Scientist: This site on the hydrogenase maturation factor HypA combines a helix bearing both greasy and charged side chains with a strand whose backbone offers hydrogen bonds. How does a 64-residue minibinder cover the nonpolar surface while satisfying the polar groups around it?

The target sequence is: MHELSLMEGVMEIVKDSAAQNNIKRVKHLKLVVGKFSMALPDSLRFAFDALAGVEELFQGAVLEIEEKDIICLCQQCQQRTTIEDGFHFVCSSCGSIRLEIVQGRELYLDYYEGDEN

The starting binder is: RRIRVYLRARKLDDGSTRISVTMPVRNAKGQTVEVTAEAIAPNSEAIRAFLAAHREIVEAVRRQ

Computed backbone of the complex, before any changes:
Amino acid sequence: MHELSLMEGVMEIVKDSAAQNNIKRVKHLKLVVGKFSMALPDSLRFAFDALAGVEELFQGAVLEIEEKDIICLCQQCQQRTTIEDGFHFVCSSCGSIRLEIVQGRELYLDYYEGDEN
Amino acid sequence: RRIRVYLRARKLDDGSTRISVTMPVRNAKGQTVEVTAEAIAPNSEAIRAFLAAHREIVEAVRRQ
Repeated sequence: MHELSLMEGVMEIVKDSAAQNNIKRVKHLKLVVGKFSMALPDSLRFAFDALAGVEELFQGAVLEIEEKDIICLCQQCQQRTTIEDGFHFVCSSCGSIRLEIVQGRELYLDYYEGDEN
Repeated sequence: RRIRVYLRARKLDDGSTRISVTMPVRNAKGQTVEVTAEAIAPNSEAIRAFLAAHREIVEAVRRQ
């Protein structure tokens, strides 16, 4: 859904940067995607494959996606809980539902790598 | 060669997307200027428009 538009944006930004830095071939892109970001890695990969196939700059480029777990800070006992299933938001230490998400919302381009020749 | 370009997106509760982008741009005087923009985009068309507008600003900065 929105993954195609986001990937279009990532690739446009990379294209603009590559022109500025005289990069002729992109070899590698790294995205960081949290499990609570509402963006699906498989959808991002599908969008990447479709868009990269029509641009010489991205020919052969590899998309790396680092997934981040959902980690909450319990407001009752201050222990951290990983929300492994993505929907049972309960502190594993004390059973409280008063949680603050401190990791898992990430969605960003980390870097790309390429060659000038 | 590894290059860092900052693009961040966050889906909001109403279905819109907060998107921000920062690109270091070298202008005609040889100075590096960070060009930053942020918007709340209600749909995919708005995301594309935001990125197009940022590209225009980048080009203008490059010509300074």

Colleague: Every structure here is a model, and every verdict on binding is a prediction drawn from it, not a measurement. At the start, binder R1, I3, L7 and A9 form backbone hydrogen bonds with target G114, Y112, L109 and L107. The binder's third strand and its helix lie against the target helix.

Scientist: Binder K11, in the second strand, rests against target M38. What does K11L do?

Colleague: Predicted affinity is higher, and this mutant becomes the parent sequence, the design on which further mutations are made. Leucine touches target S37 and M38 and forms a backbone hydrogen bond with target R105. Removing a positive charge beside a methionine and near an arginine probably helps.

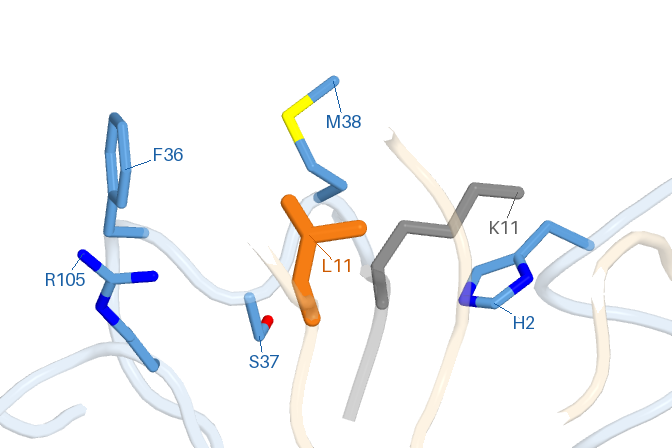
Binder mutation K11L near target S37, M38 and R105, with the old side chain gray, the new one orange and target residues blue. Dashes in these pictures mark polar contacts in a single prediction; the text follows the consensus of the predictions, so the two can differ.

Scientist: What about R1E, R8K, L11I and I47L together? Binder R1 contacts target N21, I23, G114 and E116, and binder R8 meets target E106 and Y108. Binder L11 lies by target M38, and binder I47 by target L6.

Colleague: That is a predicted loss, so the parent sequence stays. The binder sits differently, with its I11 against target G9 and its L47 against target I13. Binder E1 has only a backbone bond to target E116, and binder K8 lacks the salt bridge to target E106. With four mutations and a shifted pose, no single cause can be identified.

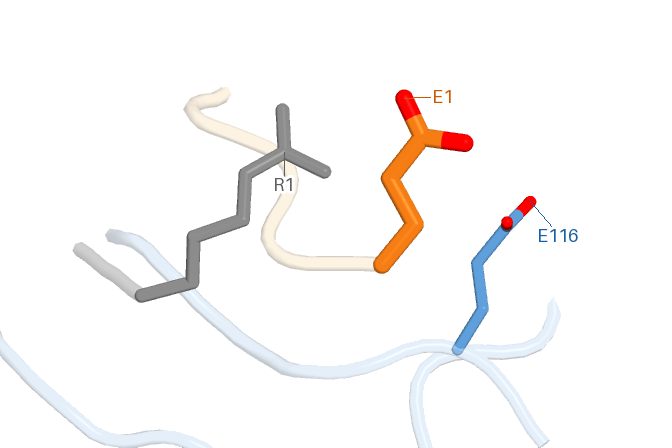
R1E near target E116, with the old binder laid onto the new pose.

Scientist: Take V5I, A9F, T17I and S44D. Binder V5, in a loop, touches target I13 and Y112, and binder A9 has just its backbone bond. Binder T17 and S44 only graze the start of the target helix.

Colleague: The predicted gain is large, and all four enter the parent sequence. Binder I5 adds contacts with target S17 and L109, binder F9 lies against target L6, V10 and L107, and binder I17 meets target H2 and L6. On the binder helix, D44 hydrogen-bonds to target H2 and S5. Fuller nonpolar packing and new polar bonds plausibly both contribute, but the credit belongs to the group.

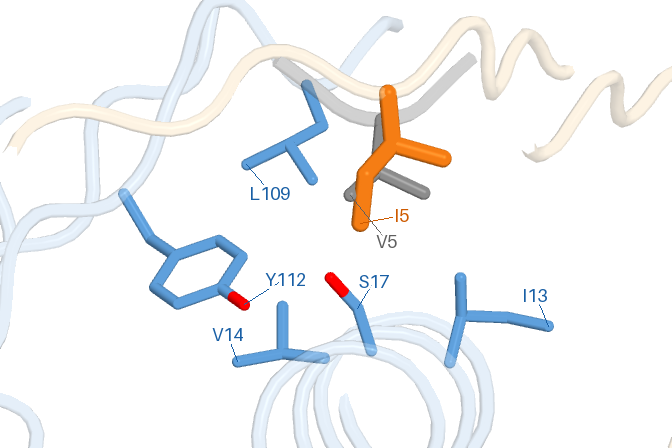
V5I among target I13, S17, L109 and Y112.

Scientist: On the binder helix, L51 faces target G9 and I13. How does L51F fare?

Colleague: It is a better predicted binder and is carried forward. Phenylalanine touches the same residues, while binder D44 and I47 gain contact with target H2. Glycine has no side chain, so target G9 probably leaves a hollow that the broad ring fills more fully.

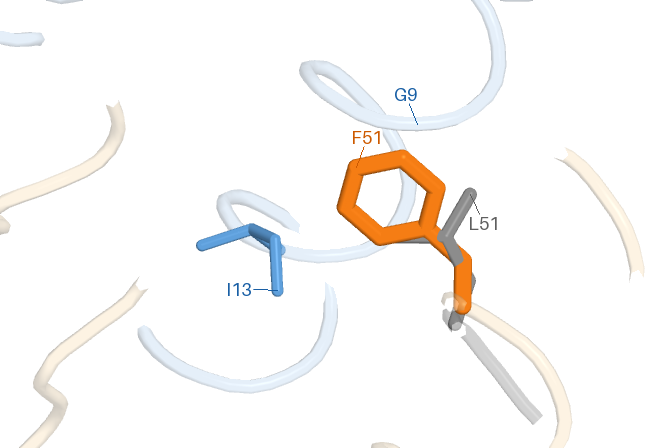
L51F beside target G9 and I13.

Scientist: Binder R10, in the second strand, leans on target R105. What happens with R10Q?

Colleague: Predicted affinity is about the same, and the mutation is not kept. Glutamine has no steady target contact, suggesting that the meeting of two arginines offers little net benefit.

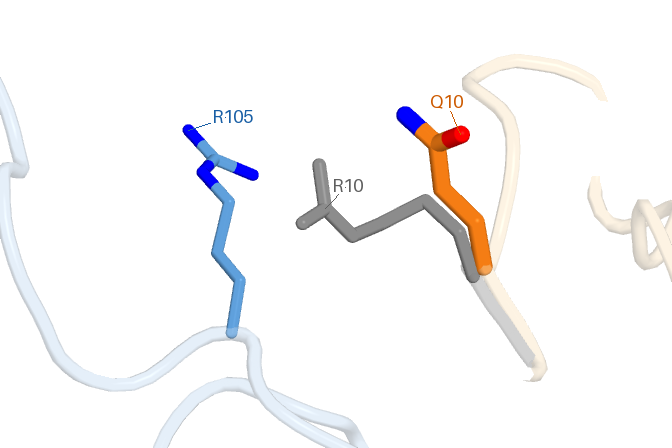
R10Q near target R105.

Scientist: And D13P, in a binder loop with no lasting target contact?

Colleague: There is no real predicted change, so aspartate stays. Proline makes no steady contact either. Elsewhere, binder R55 loses its salt bridge to target E12, apparently at little cost.

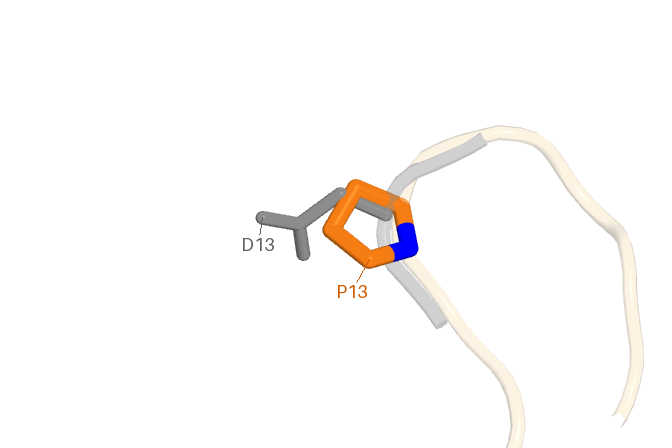
D13P, with no target residue close enough to draw.

Scientist: Suppose I17N, P24H, N43L and R48Q come together. Binder I17 touches target H2 and L6, and the backbone of binder P24 bonds to target Q20. Binder N43 grazes target H2, and binder R48 hydrogen-bonds to target S5.

Colleague: Predicted affinity is lower, and the set is dropped. None of the new residues does more than brush the target, and binder D44 loses its bond to target S5. Polar asparagine may be a poor partner for target L6, though the lost hydrogen bonds could matter as much.

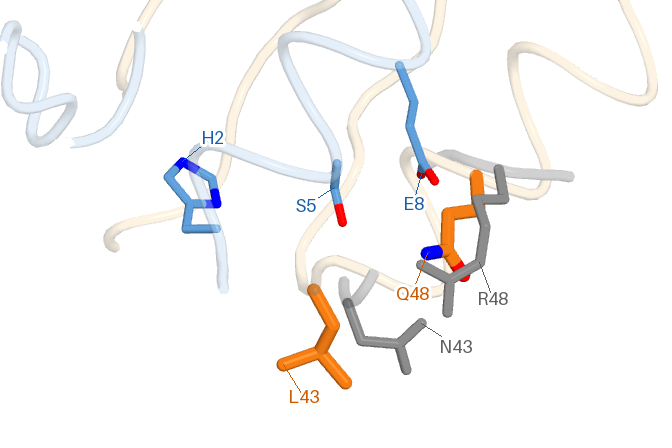
R48Q and N43L near target H2, S5 and E8.

Scientist: Binder R2, in the first strand, hydrogen-bonds to target Y111 and forms a salt bridge with target E113. What follows from R2D?

Colleague: A large predicted loss, so arginine remains. The binder adopts another pose, in which the aspartate pairs with target K27. A likely reason is that, in the original arrangement, it would put a negative charge beside target E113.

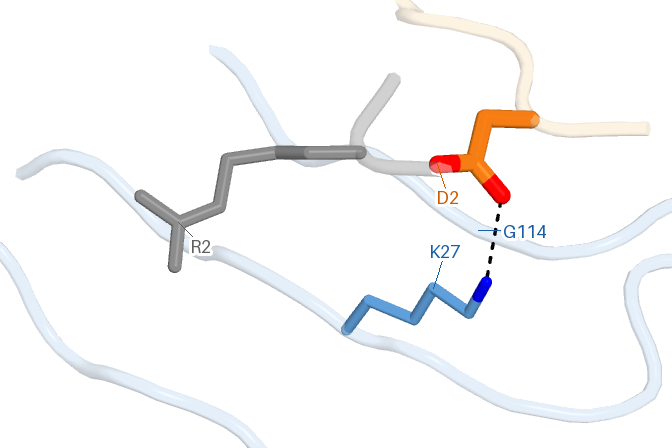
R2D near target K27 and G114, with the old binder laid onto the new pose.

Scientist: Consider I17L, M23I, A49E and F51L. Binder I17 meets target H2 and L6, binder M23 meets target D16, and binder F51 covers target G9 and I13. Binder A49 has no steady contact.

Colleague: This is a far poorer predicted binder and is set aside. Binder L17 loses steady contact, E49 makes none, and I23 and L51 both touch target I13. Hydrogen bonds from binder R26 to target Q20 and from binder D44 to target H2 disappear. Undoing L51F probably contributes, given that mutation's effect alone, but the others' shares are unknown.

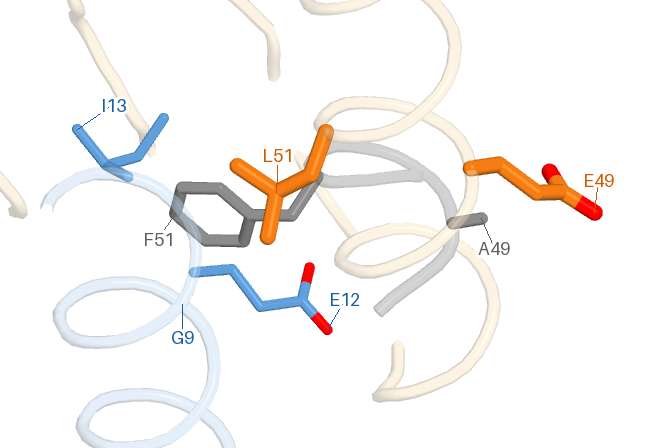
F51L and A49E, shown with target G9, E12 and I13.

Scientist: Binder R62, near the end of the helix, only brushes target Q20. What about R62L?

Colleague: Predicted affinity holds level, and the parent sequence stands. Leucine settles against target Q20, but covering a polar side chain at the rim probably earns little.

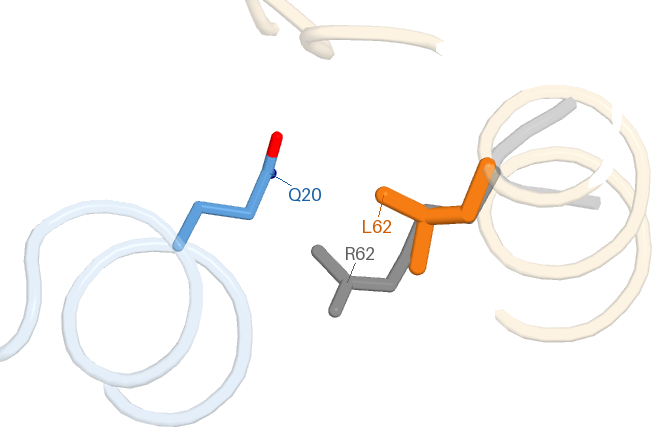
R62L beside target Q20.

Scientist: How about I3F, R4V, I5Y and R10D? Binder I3 touches target N21, I23 and Y112, and binder R4 pairs with target D110. Binder I5 meets target I13, S17 and Y112, and binder R10 meets target R105.

Colleague: Together they give a predicted loss, and none is kept. Binder F3 retains its partners, and binder Y5 hydrogen-bonds to target S17 and N21 but leaves target I13. The salt bridge to target D110 goes, as do binder R1's bonds to target N21. The new hydrogen bonds may fail to repay what is lost.

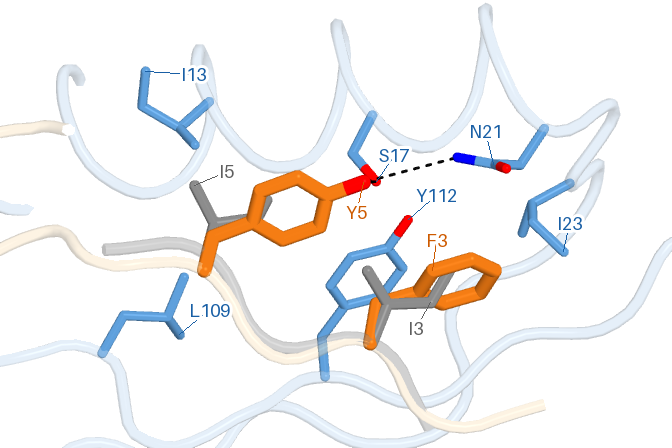
I3F and I5Y among target I13, S17, N21, I23 and Y112.

Scientist: Binder D44 hydrogen-bonds to target H2 and S5. What does D44M do?

Colleague: It lowers predicted affinity, so aspartate stays. Methionine still touches both residues but makes neither hydrogen bond. Because this mutation comes alone, it suggests that polar bonding matters here beyond simple contact.

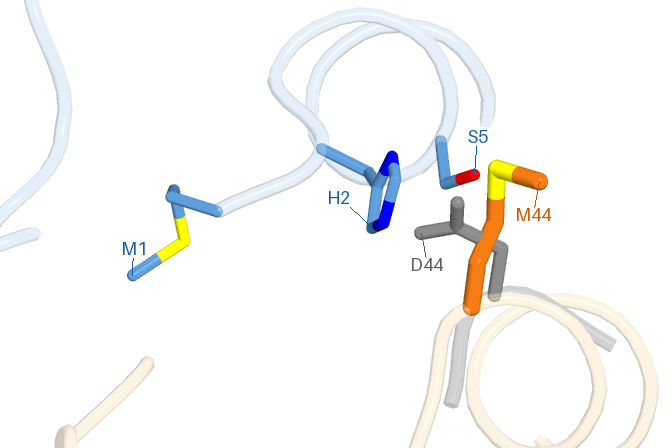
D44M near target M1, H2 and S5.

Scientist: On the binder helix, H54 lies against target I13. And H54Y?

Colleague: Neither a predicted gain nor a loss, and histidine remains. Tyrosine also touches target I13, so either ring seems adequate. Binder R8 and R10 gain salt bridges to target E106, while binder R55 loses its bridge to target D16.

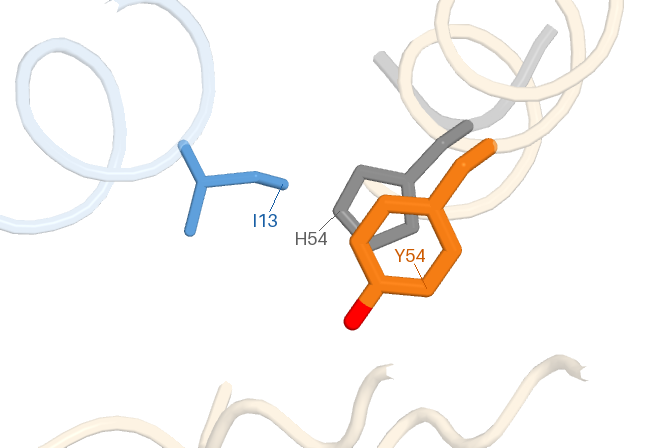
H54Y beside target I13.

Scientist: Back at binder R2, with its bonds to target Y111 and E113, what does R2L give?

Colleague: Predicted affinity is essentially unchanged, and the parent sequence stays. Leucine rests against target Y111 with neither the hydrogen bond nor the salt bridge. Those bonds therefore look dispensable, and the trouble with aspartate is more likely its negative charge or its poor fit against the tyrosine ring.

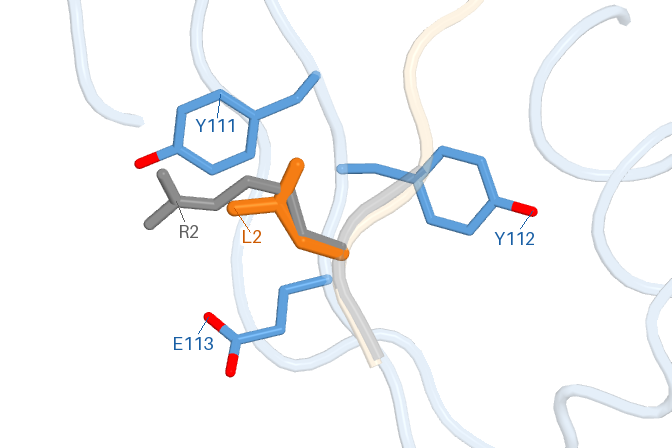
R2L near target Y111, Y112 and E113.

Scientist: Binder R55, on the helix, forms salt bridges with target E12 and D16, close to the positive target K15. What about R55N?

Colleague: Predicted affinity is far lower, and arginine is retained. The pose changes, leaving asparagine just grazing target Q20. A short, neutral side chain cannot form either salt bridge. Earlier mutants lose one bridge or the other without a predicted cost, so losing the positive charge over this acidic pair altogether may be what matters.

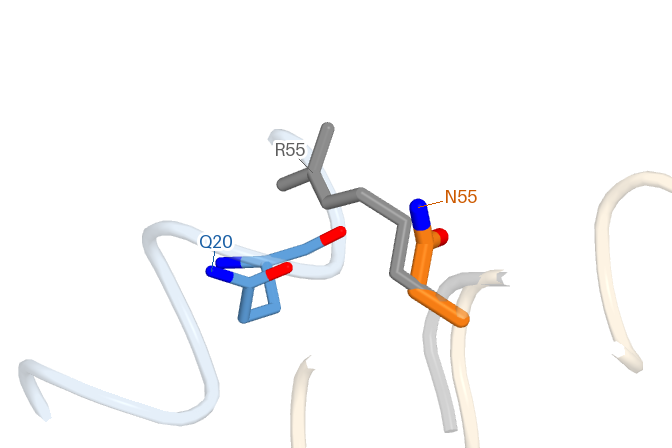
R55N near target Q20, with the old binder laid onto the new pose.

Scientist: In the parent sequence, binder L11 touches target M38. How does L11F compare?

Colleague: It is a comparable predicted binder and is not adopted. Phenylalanine adds contacts with target L6 and S37, and its backbone bonds to target R105. The contacts do not explain why this brings no benefit.

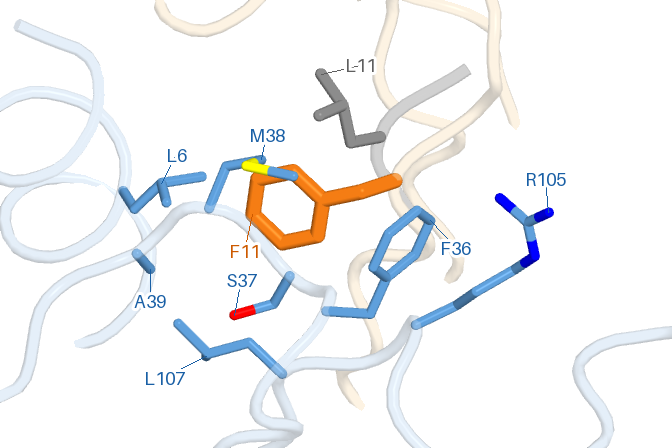
L11F among target L6, S37, M38 and R105.

Scientist: Binder V21, in the third strand, scarcely reaches target I13. What happens with V21L?

Colleague: Predicted affinity stays about where it is, so valine remains. Leucine does reach target I13, but binder H54 loses its contact there, perhaps an even exchange.

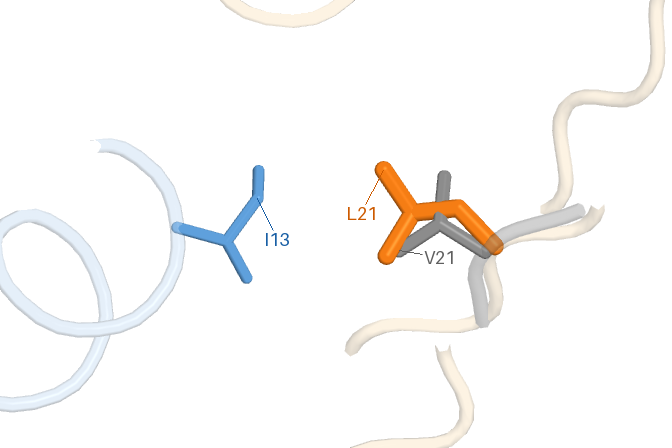
V21L beside target I13.

Scientist: Binder R48, on the helix, hydrogen-bonds to target S5. And R48N?

Colleague: No appreciable predicted change, and the mutation is left out. Asparagine only skims target S5 and E8. The arginine's bond seems expendable, which hints that the predicted loss in the mutant containing R48Q comes from its other mutations.

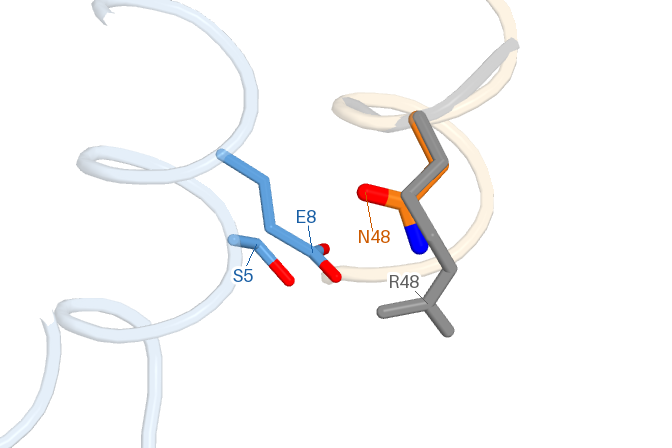
R48N near target S5 and E8.

Scientist: What if binder L11, against target M38, becomes proline in L11P?

Colleague: Predicted affinity is similar, and leucine stays. Proline touches target M1 instead, and binder I17 loses contact with target H2. Since leucine, phenylalanine and proline fare alike, the predicted gain from K11L probably reflects replacing lysine with something nonpolar more than any exact fit.

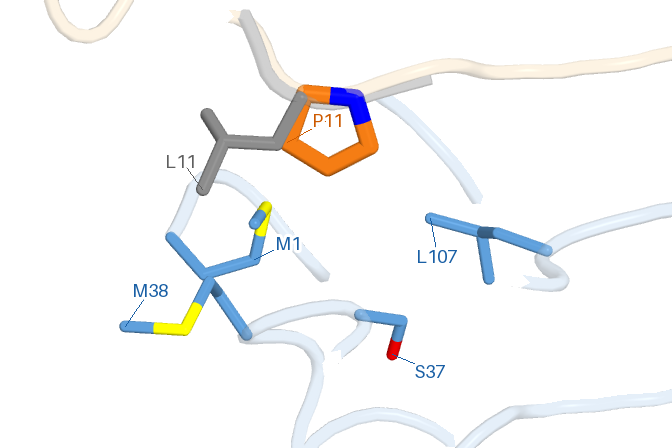
L11P near target M1, S37, M38 and L107.

Scientist: Which design comes out best overall?

Colleague: The one carrying V5I, A9F, K11L, T17I, S44D and L51F. Its predicted affinity is far higher than the starting binder's, and its interface is modelled with confidence.

Its sequence is: RRIRIYLRFRLLDDGSIRISVTMPVRNAKGQTVEVTAEAIAPNDEAIRAFFAAHREIVEAVRRQ

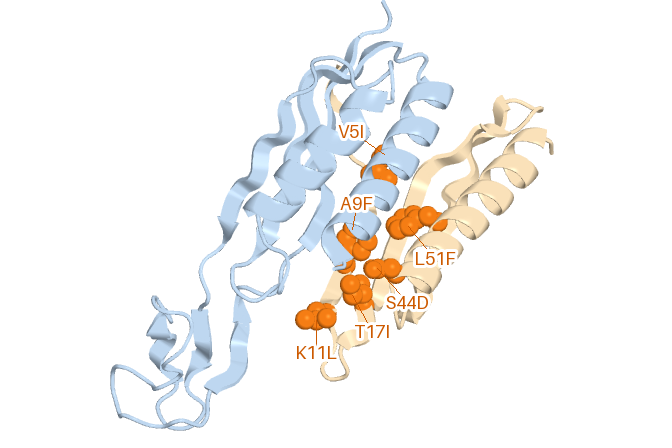
The whole final complex, with the target pale blue, the binder pale orange and side chains that differ from the start as orange spheres.

Scientist: So what does this target want from a binder?

Colleague: The predictions favor backbone pairing with the target strand through binder positions 1, 3, 7 and 9, with nonpolar side chains covering target L6, V10 and I13. Binder I5, F9 and I17 contribute to that cover, though their support comes only from combined mutations. Single mutations favor phenylalanine at binder position 51 over target G9, and a nonpolar residue at binder position 11.

Around that core, they favor aspartate at binder position 44 to hydrogen-bond with target H2 and S5, and arginine at binder position 55 facing target E12 and D16. Binder positions 10, 13, 21, 48, 54 and 62 tolerate the single replacements tried, without predicted gain. The binder residues that the predictions argue against are aspartate at 2, lysine at 11, a greasy substitute such as methionine at 44, the smaller leucine at 51, and a short, neutral side chain at 55.